# Substitutions in a nanobody against the Staphylococcus oxidoreductase YlbE

The starting design was a 118-residue nanobody modelled against the Staphylococcus oxidoreductase YlbE, possibly a single domain of it.

Target sequence: MNYTILHPGALTNAAGSGKIEAAQYFDGKGEIPREDVATVLKEIVTSNHFNHQEFQIISGDQDIKDALTQFENETD

Starting design: QVKLEESGGGLVQAGGSLRLSCAASGSISNIFLMGWFRQAPGKEREFVADILIEGGGTYYADSVKGRFTIYRDNYKNTVYLQMNSLKPEDTAVYYCNAISLIIIRHYWGQGTQVTVSS

The predicted pose of the binder on its target:
Amino acid sequence: MNYTILHPGALTNAAGSGKIEAAQYFDGKGEIPREDVATVLKEIVTSNHFNHQEFQIISGDQDIKDALTQFENETD
Amino acid sequence: QVKLEESGGGLVQAGGSLRLSCAASGSISNIFLMGWFRQAPGKEREFVADILIEGGGTYYADSVKGRFTIYRDNYKNTVYLQMNSLKPEDTAVYYCNAISLIIIRHYWGQGTQVTVSS
């Protein structure tokens, strides 16, 4: 069964920045606007990447597409 | 485990209005996002609008901003797309979709045809 498990940081209602950090694990607390989580979700479901992956996202300094691409390259 | 049922499509004259409805049922507690995509013959499916189930944020494709409004009913698991000032280029099959979290699943409705005549 194909699936992806995504753990966002503490959800906020702030305007999305379009910038995140992705990792298998963050050693601390992070926040992320719901808008940015929605963008990540749409990117994941359209790319059909990250099958059998579990990872975390928080607000960060990379554009969402770049952060996801870099995470995928580093974990595979 | 999540069923999406669309209604409200049909034939309408240019400049007219339609309201699409999408009712969600089943294991719906984990749905994060609901919205609409559309696909015209010979074209790729394109995003139209979506709404965050928590927080109420709404998002629109540039081609529909100011004409379409997405909203939800707090008492029902139903999302609506109010389409005003319709143009022939809005003609497409409109698909409701939902995305869940923490386990990401993408759910689609069967589609409802919208035809806008000149």

All structures were computed, and the effect of each substitution was inferred from the predicted interface rather than measured. Residues are numbered sequentially along each chain, not by an antibody scheme.

The nanobody's CDR3 loop lay along a target strand, where Ile102 and Ile104 formed backbone hydrogen bonds with target Leu6 and Thr4, respectively. Ile99, Ile104 and His106 met a hydrophobic helix surface comprising target Leu41, Ile44 and Val45. Phe32 and Leu33 of CDR1 covered more of that helix, while CDR2 faced the charged target residues Arg34, Glu35 and Lys42. All substitutions were in the nanobody, each candidate being built on the best design so far.

## 1. Glu54 to Gln and Ile104 to Phe

In this binder, Glu54 to Gln with Ile104 to Phe was predicted to reduce binding sharply. Glu54 had rested against target Arg34, and Ile104 among target Thr4, Leu6, Leu41 and Ile44. The candidate could not be placed reliably on the target, so neither substitution could be singled out.

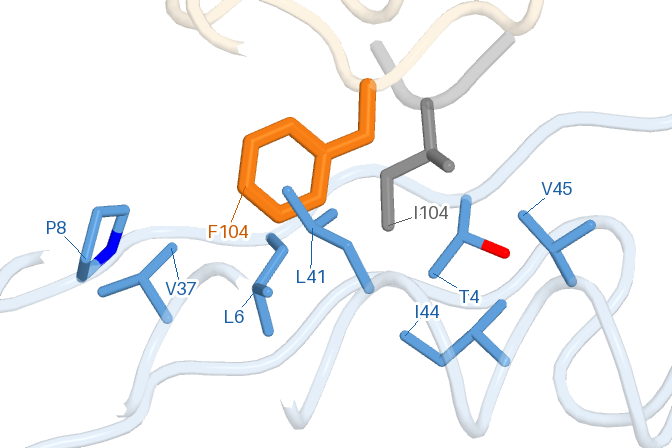
Ile104 to Phe, with the old side chain gray, the new one orange, and target residues including Thr4, Leu6, Leu41 and Ile44 blue. Throughout, dashed lines are the polar contacts of just the one model drawn; the text counts only contacts that most of the models share.

## 2. Asp50 to Gln and Ile103 to Ser

The predicted change in binding for Asp50 to Gln with Ile103 to Ser was a large decrease. Asp50 had formed a salt bridge with target Lys42, whereas Ile103 only grazed the target strand. No dependable complex emerged. Losing the charge pair was a plausible cause, although the serine may have contributed.

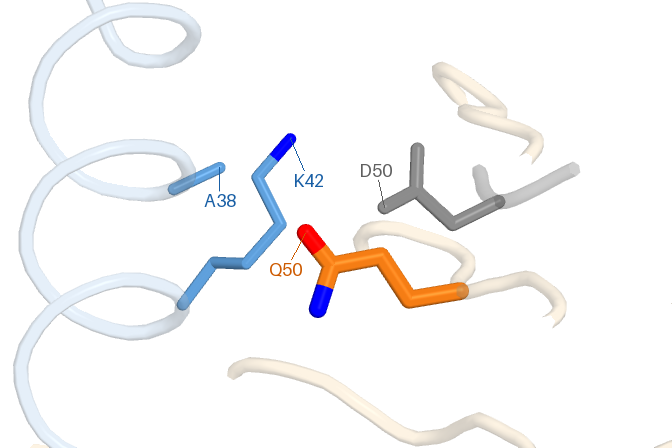
Asp50 to Gln beside target Ala38 and Lys42.

## 3. Gly57 to Arg

The Gly57 to Arg mutant was expected to bind far less avidly than the starting design. Gly57, in CDR2, had no steady contact with the target, and the mutant's placement was uncertain, so contacts did not explain the loss.

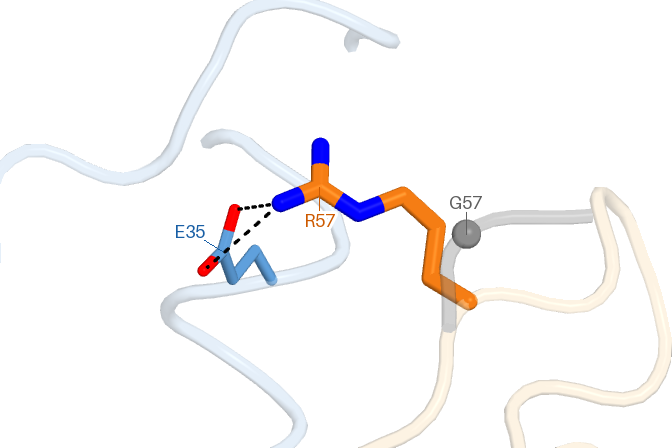
Gly57 to Arg near target Glu35.

## 4. Phe32 to Leu

Here Phe32 to Leu was examined. Predicted binding was greatly diminished. The ring had covered target Arg34, Val37, Ala38 and Leu41, and without it no reliable binding mode was found. Leucine is also hydrophobic, which suggested that this stretch of helix needed the ring's size or flat shape.

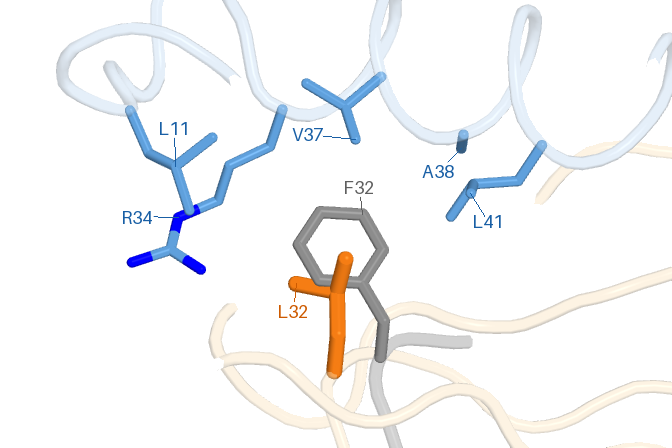
Phe32 to Leu among target Leu11, Arg34, Val37, Ala38 and Leu41.

## 5. Leu52 to Ile and His106 to Glu

In this binder, Leu52 to Ile with His106 to Glu boosted predicted binding. Ile52 kept the contact with target Arg34 and added Ala38, while Glu106 lay against target Val45 as histidine had. Elsewhere, Leu101 gained target Val37 and Leu41, and Ile102 lost target His7. Branching nearer the backbone may have fitted position 52 to the helix, but neither substitution was tested alone. Both were carried forward.

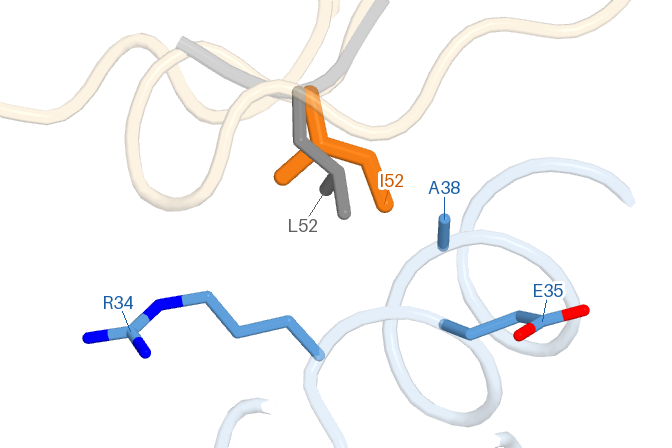
Leu52 to Ile beside target Arg34, Glu35 and Ala38.

## 6. Tyr59 to Ser

For Tyr59 to Ser, the computed change in binding was an increase. Tyrosine had packed against target Glu35 and hydrogen-bonded to it, whereas serine merely brushed target Lys42. Leu101 also lost its new contacts with target Val37 and Leu41. These losses did not account for the improvement. Ser59 was retained.

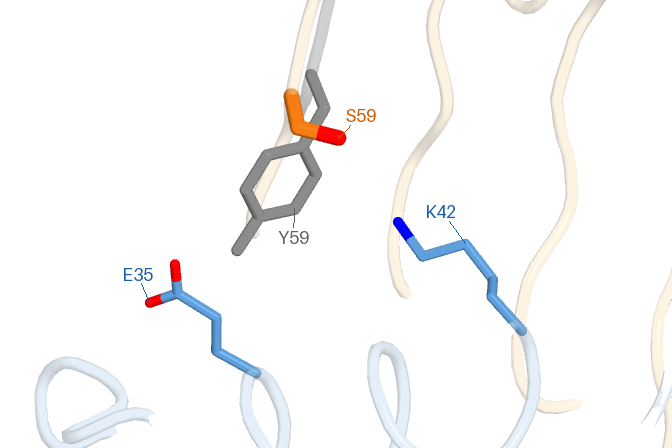
Tyr59 to Ser with target Glu35 and Lys42.

## 7. Leu33 to Gly and Leu101 to Lys

The mutant carrying Leu33 to Gly and Leu101 to Lys was expected to bind much less avidly than the best design so far. Leu33 had contacted target Ala38 and Lys42, and Leu101 target Leu6 and Pro8. The new complex was too uncertain to interpret, but removing one hydrophobic side chain and putting a charge in place of another could both have been costly.

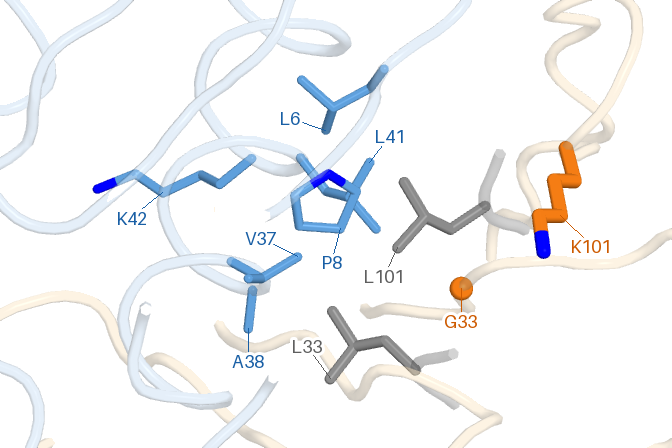
Leu33 to Gly and Leu101 to Lys with target Leu6, Pro8, Ala38 and Lys42.

## 8. Ile104 to Phe

Ile104 to Phe was next examined alone. It strongly diminished modelled binding. The backbone hydrogen bond to target Thr4 survived, but the side chain exchanged target Leu6 for Val45. Nanobody Phe47 replaced Leu33 against target Lys42, and Leu101 reached target Leu41. The ring was probably too bulky for the space between strand and helix, shifting the surrounding interface.

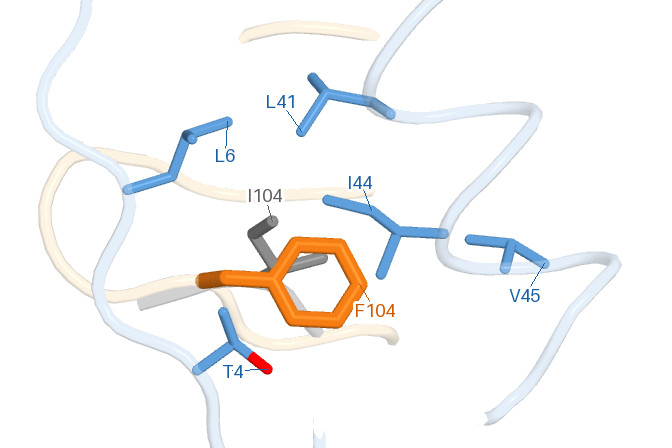
Ile104 to Phe among target Thr4, Leu6, Leu41, Ile44 and Val45.

## 9. Leu33 to Asp and Ser100 to Ala

In this binder, Leu33 to Asp with Ser100 to Ala reduced predicted binding. Asp33 formed a salt bridge with target Lys42 but gave up leucine's packing there and on target Ala38. Ala100 lost a marginal contact with target Leu41, while nanobody Phe47 and Asp50 closed against target Lys42. The added charge pair apparently did not make up for the lost contacts.

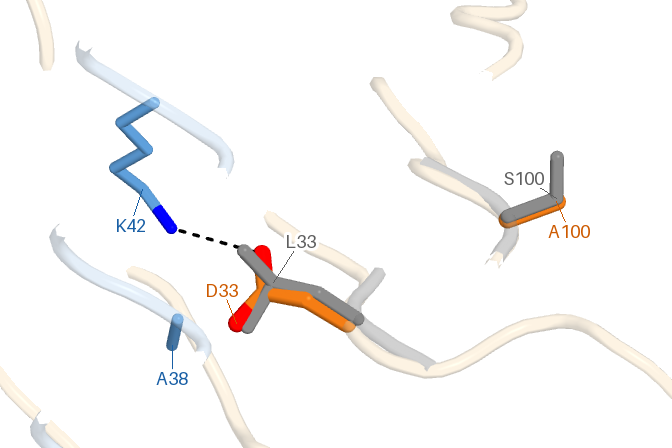
Leu33 to Asp and Ser100 to Ala with target Ala38 and Lys42.

## 10. Gly55 to Leu and Ile99 to Trp

The predicted effect of Gly55 to Leu with Ile99 to Trp was a large decrease in binding. Gly55 had scarcely reached target Asn13, whereas leucine contacted Asn13, Arg34 and Glu35. Trp99 kept isoleucine's partners, target Leu41 and Val45. However, Leu33, Leu101 and Glu106 lost target Ala38, Leu6 and Val45, respectively, suggesting that bulk at one or both sites pried neighbouring contacts apart.

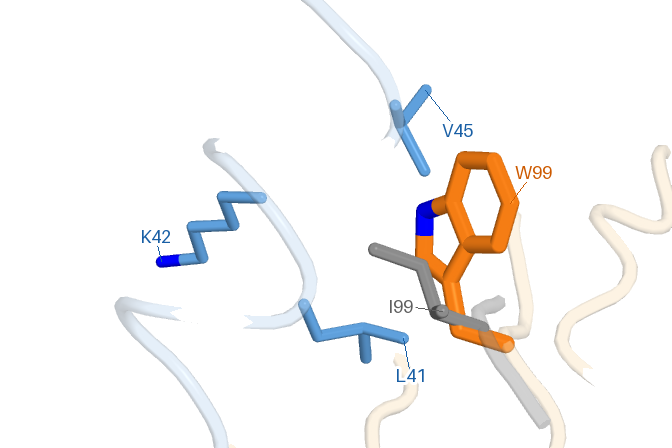
Ile99 to Trp beside target Leu41, Lys42 and Val45.

## 11. Leu101 to Phe and Ile104 to Val

The mutant combining Leu101 to Phe and Ile104 to Val was expected to bind less avidly than the best design so far. Phe101 remained on target Pro8, Val104 kept the backbone bond to target Thr4, and Ile99 gained target Lys42. Both substituted positions lost target Leu6, which may have loosened the hold on the strand.

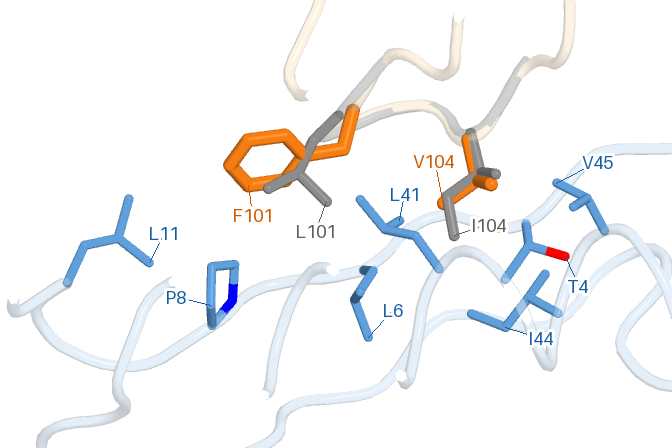
Leu101 to Phe and Ile104 to Val with target Thr4, Leu6, Pro8 and Leu41.

## 12. Ile99 to Ser and Leu101 to Tyr

Here Ile99 to Ser and Leu101 to Tyr were examined together. Computed binding fell steeply, and the nanobody had no trustworthy position on the target. Ile99 had covered target Leu41 and Val45, and Leu101 target Leu6 and Pro8. A small polar residue and a large phenolic ring may each have suited these nonpolar patches poorly.

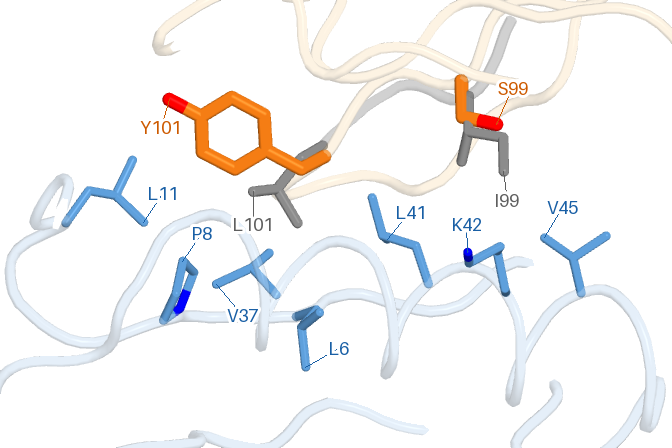
Ile99 to Ser and Leu101 to Tyr with target Leu6, Pro8, Leu41 and Val45.

## 13. Ile99 to Ala and Ile104 to Thr

In this binder, Ile99 to Ala with Ile104 to Thr was predicted to reduce binding severely. Ala99 kept target Leu41 but lost Val45. Thr104 added a hydrogen bond to the backbone of target Thr4 but lost target Ile44. The extra bond seemed a poor exchange for hydrophobic coverage of the helix.

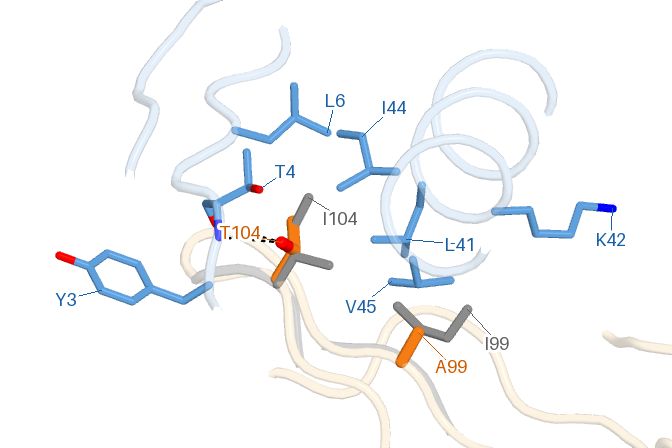
Ile99 to Ala and Ile104 to Thr with target Thr4, Leu41, Ile44 and Val45.

## 14. Leu33 to Phe and Ile52 to Leu

For Leu33 to Phe with Ile52 to Leu, the modelled change in binding was a decrease. Phe33 kept leucine's contacts and added target Leu41, while the restored Leu52 lost target Ala38. The result was consistent with a preference for Ile52, although crowding by the ring could also have explained it.

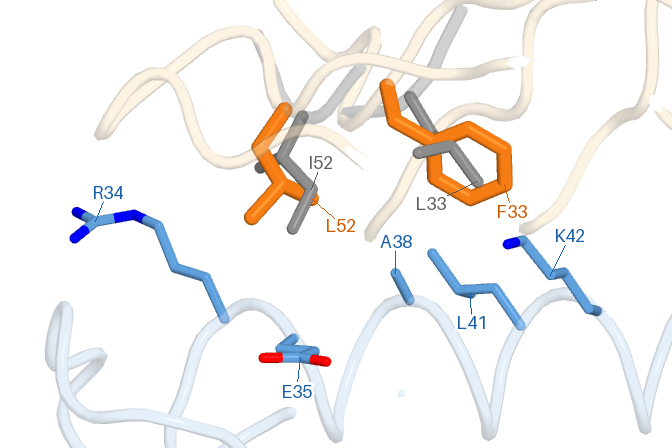
Leu33 to Phe and Ile52 to Leu with target Arg34, Ala38, Leu41 and Lys42.

## 15. Ser100 to Thr and Ile104 to Val

The mutant with Ser100 to Thr and Ile104 to Val was expected to bind more avidly than the best design so far. Thr100, like serine, only skimmed target Leu41. Val104 kept target Thr4 and Leu41 but lost Leu6 and Ile44, so contacts did not explain the gain. Unlike in candidate 11, Leu101 remained to cover target Leu6, which may have made valine acceptable. Both substitutions were carried forward.

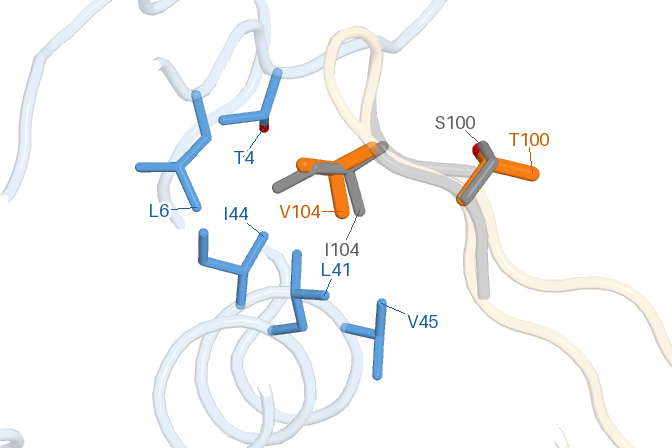
Ser100 to Thr and Ile104 to Val with target Thr4, Leu6, Leu41 and Ile44.

## 16. Leu33 to Gly

Here Leu33 to Gly was examined alone. It diminished predicted binding. Glycine made no lasting target contact, so the cost probably came from losing leucine's packing against target Ala38 and Lys42.

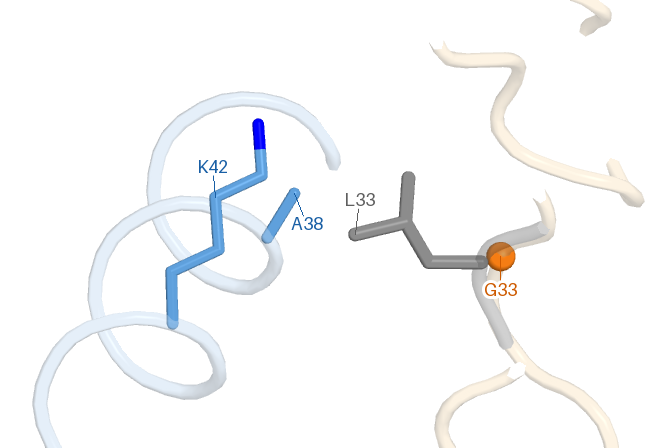
Leu33 to Gly beside target Ala38 and Lys42.

## 17. Gly57 to Arg and Ser59 to Tyr

In this binder, Gly57 to Arg with Ser59 to Tyr left predicted binding essentially unaltered, and the pair was not kept. Arg57 formed a salt bridge with target Glu35, which glycine had not engaged, and Tyr59 returned to that same residue. Opposing effects may have cancelled. The contrast with candidate 3 suggested that the effect of Arg57 depended on the surrounding sequence.

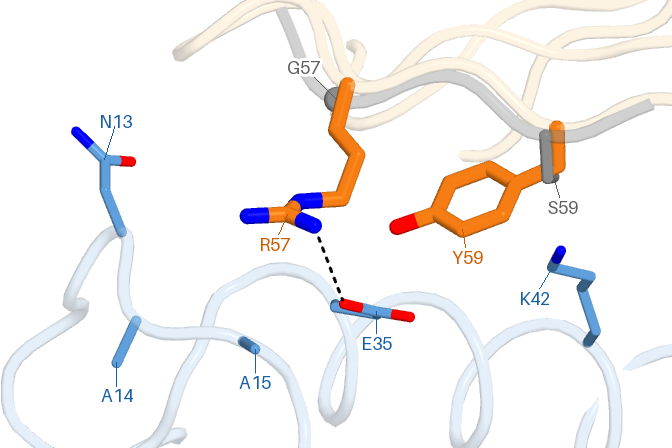
Gly57 to Arg and Ser59 to Tyr with target Asn13, Glu35 and Lys42.

## 18. Gly55 to Arg and Glu106 to Phe

The computed change in binding for Gly55 to Arg with Glu106 to Phe was a large decrease. Phe106 kept target Val45 and added Ile44. Arg55 pressed against target Asn13 and Arg34, bringing like charges together, and nanobody Glu54 lost its packing on target Arg34. Repulsion was a plausible cause, but the ring's effect was not isolated.

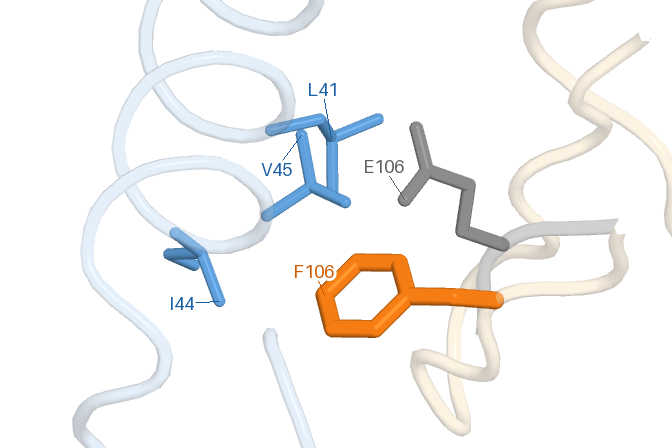
Glu106 to Phe beside target Leu41, Ile44 and Val45.

## Final design and the target's preferences

Candidate 15 was the best overall and was predicted to bind far better than the starting design, with a confidently modelled interface. It carried Leu52 to Ile, Tyr59 to Ser, Ser100 to Thr, Ile104 to Val and His106 to Glu.

Final design: QVKLEESGGGLVQAGGSLRLSCAASGSISNIFLMGWFRQAPGKEREFVADIIIEGGGTSYADSVKGRFTIYRDNYKNTVYLQMNSLKPEDTAVYYCNAITLIIVREYWGQGTQVTVSS

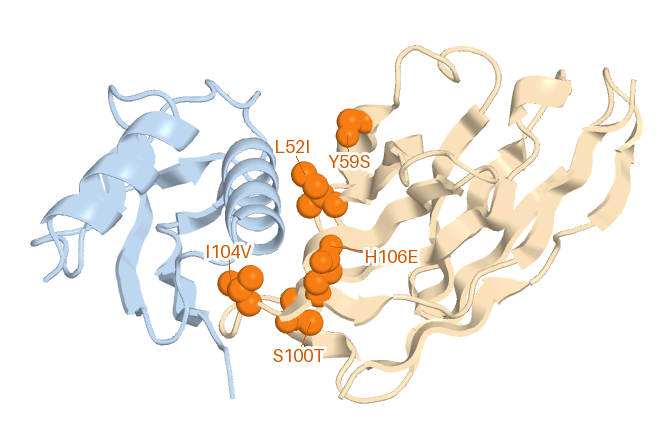
The final complex, with the target pale blue, the nanobody pale orange, and side chains that differ from the start as orange spheres.

The predictions favored a CDR3 paired with target Leu6 and Thr4 through the backbone of positions 102 and 104, supported by medium-sized aliphatic side chains: Ile99, Leu101, and valine or isoleucine at 104. Against the target helix they favored an aromatic ring at nanobody position 32, leucine at 33 and probably isoleucine at 52. Acidic side chains complemented the helix's positive charges, with Asp50 paired to target Lys42 and, in the final model, Glu54 to target Arg34. Serine was preferred to tyrosine at 59, while Thr100 and Glu106 were favored only as members of pairs.

The predictions disfavored shrinking Phe32, removing the Leu33 side chain and placing phenylalanine at 104. Paired substitutions also argued, less directly, against very small or very large residues at 99, charged or aromatic ones at 101, a polar one at 104, and bulk or positive charge at 55 beside target Arg34. Overall, well-fitted hydrophobic side chains appeared to matter more than added hydrogen bonds or salt bridges.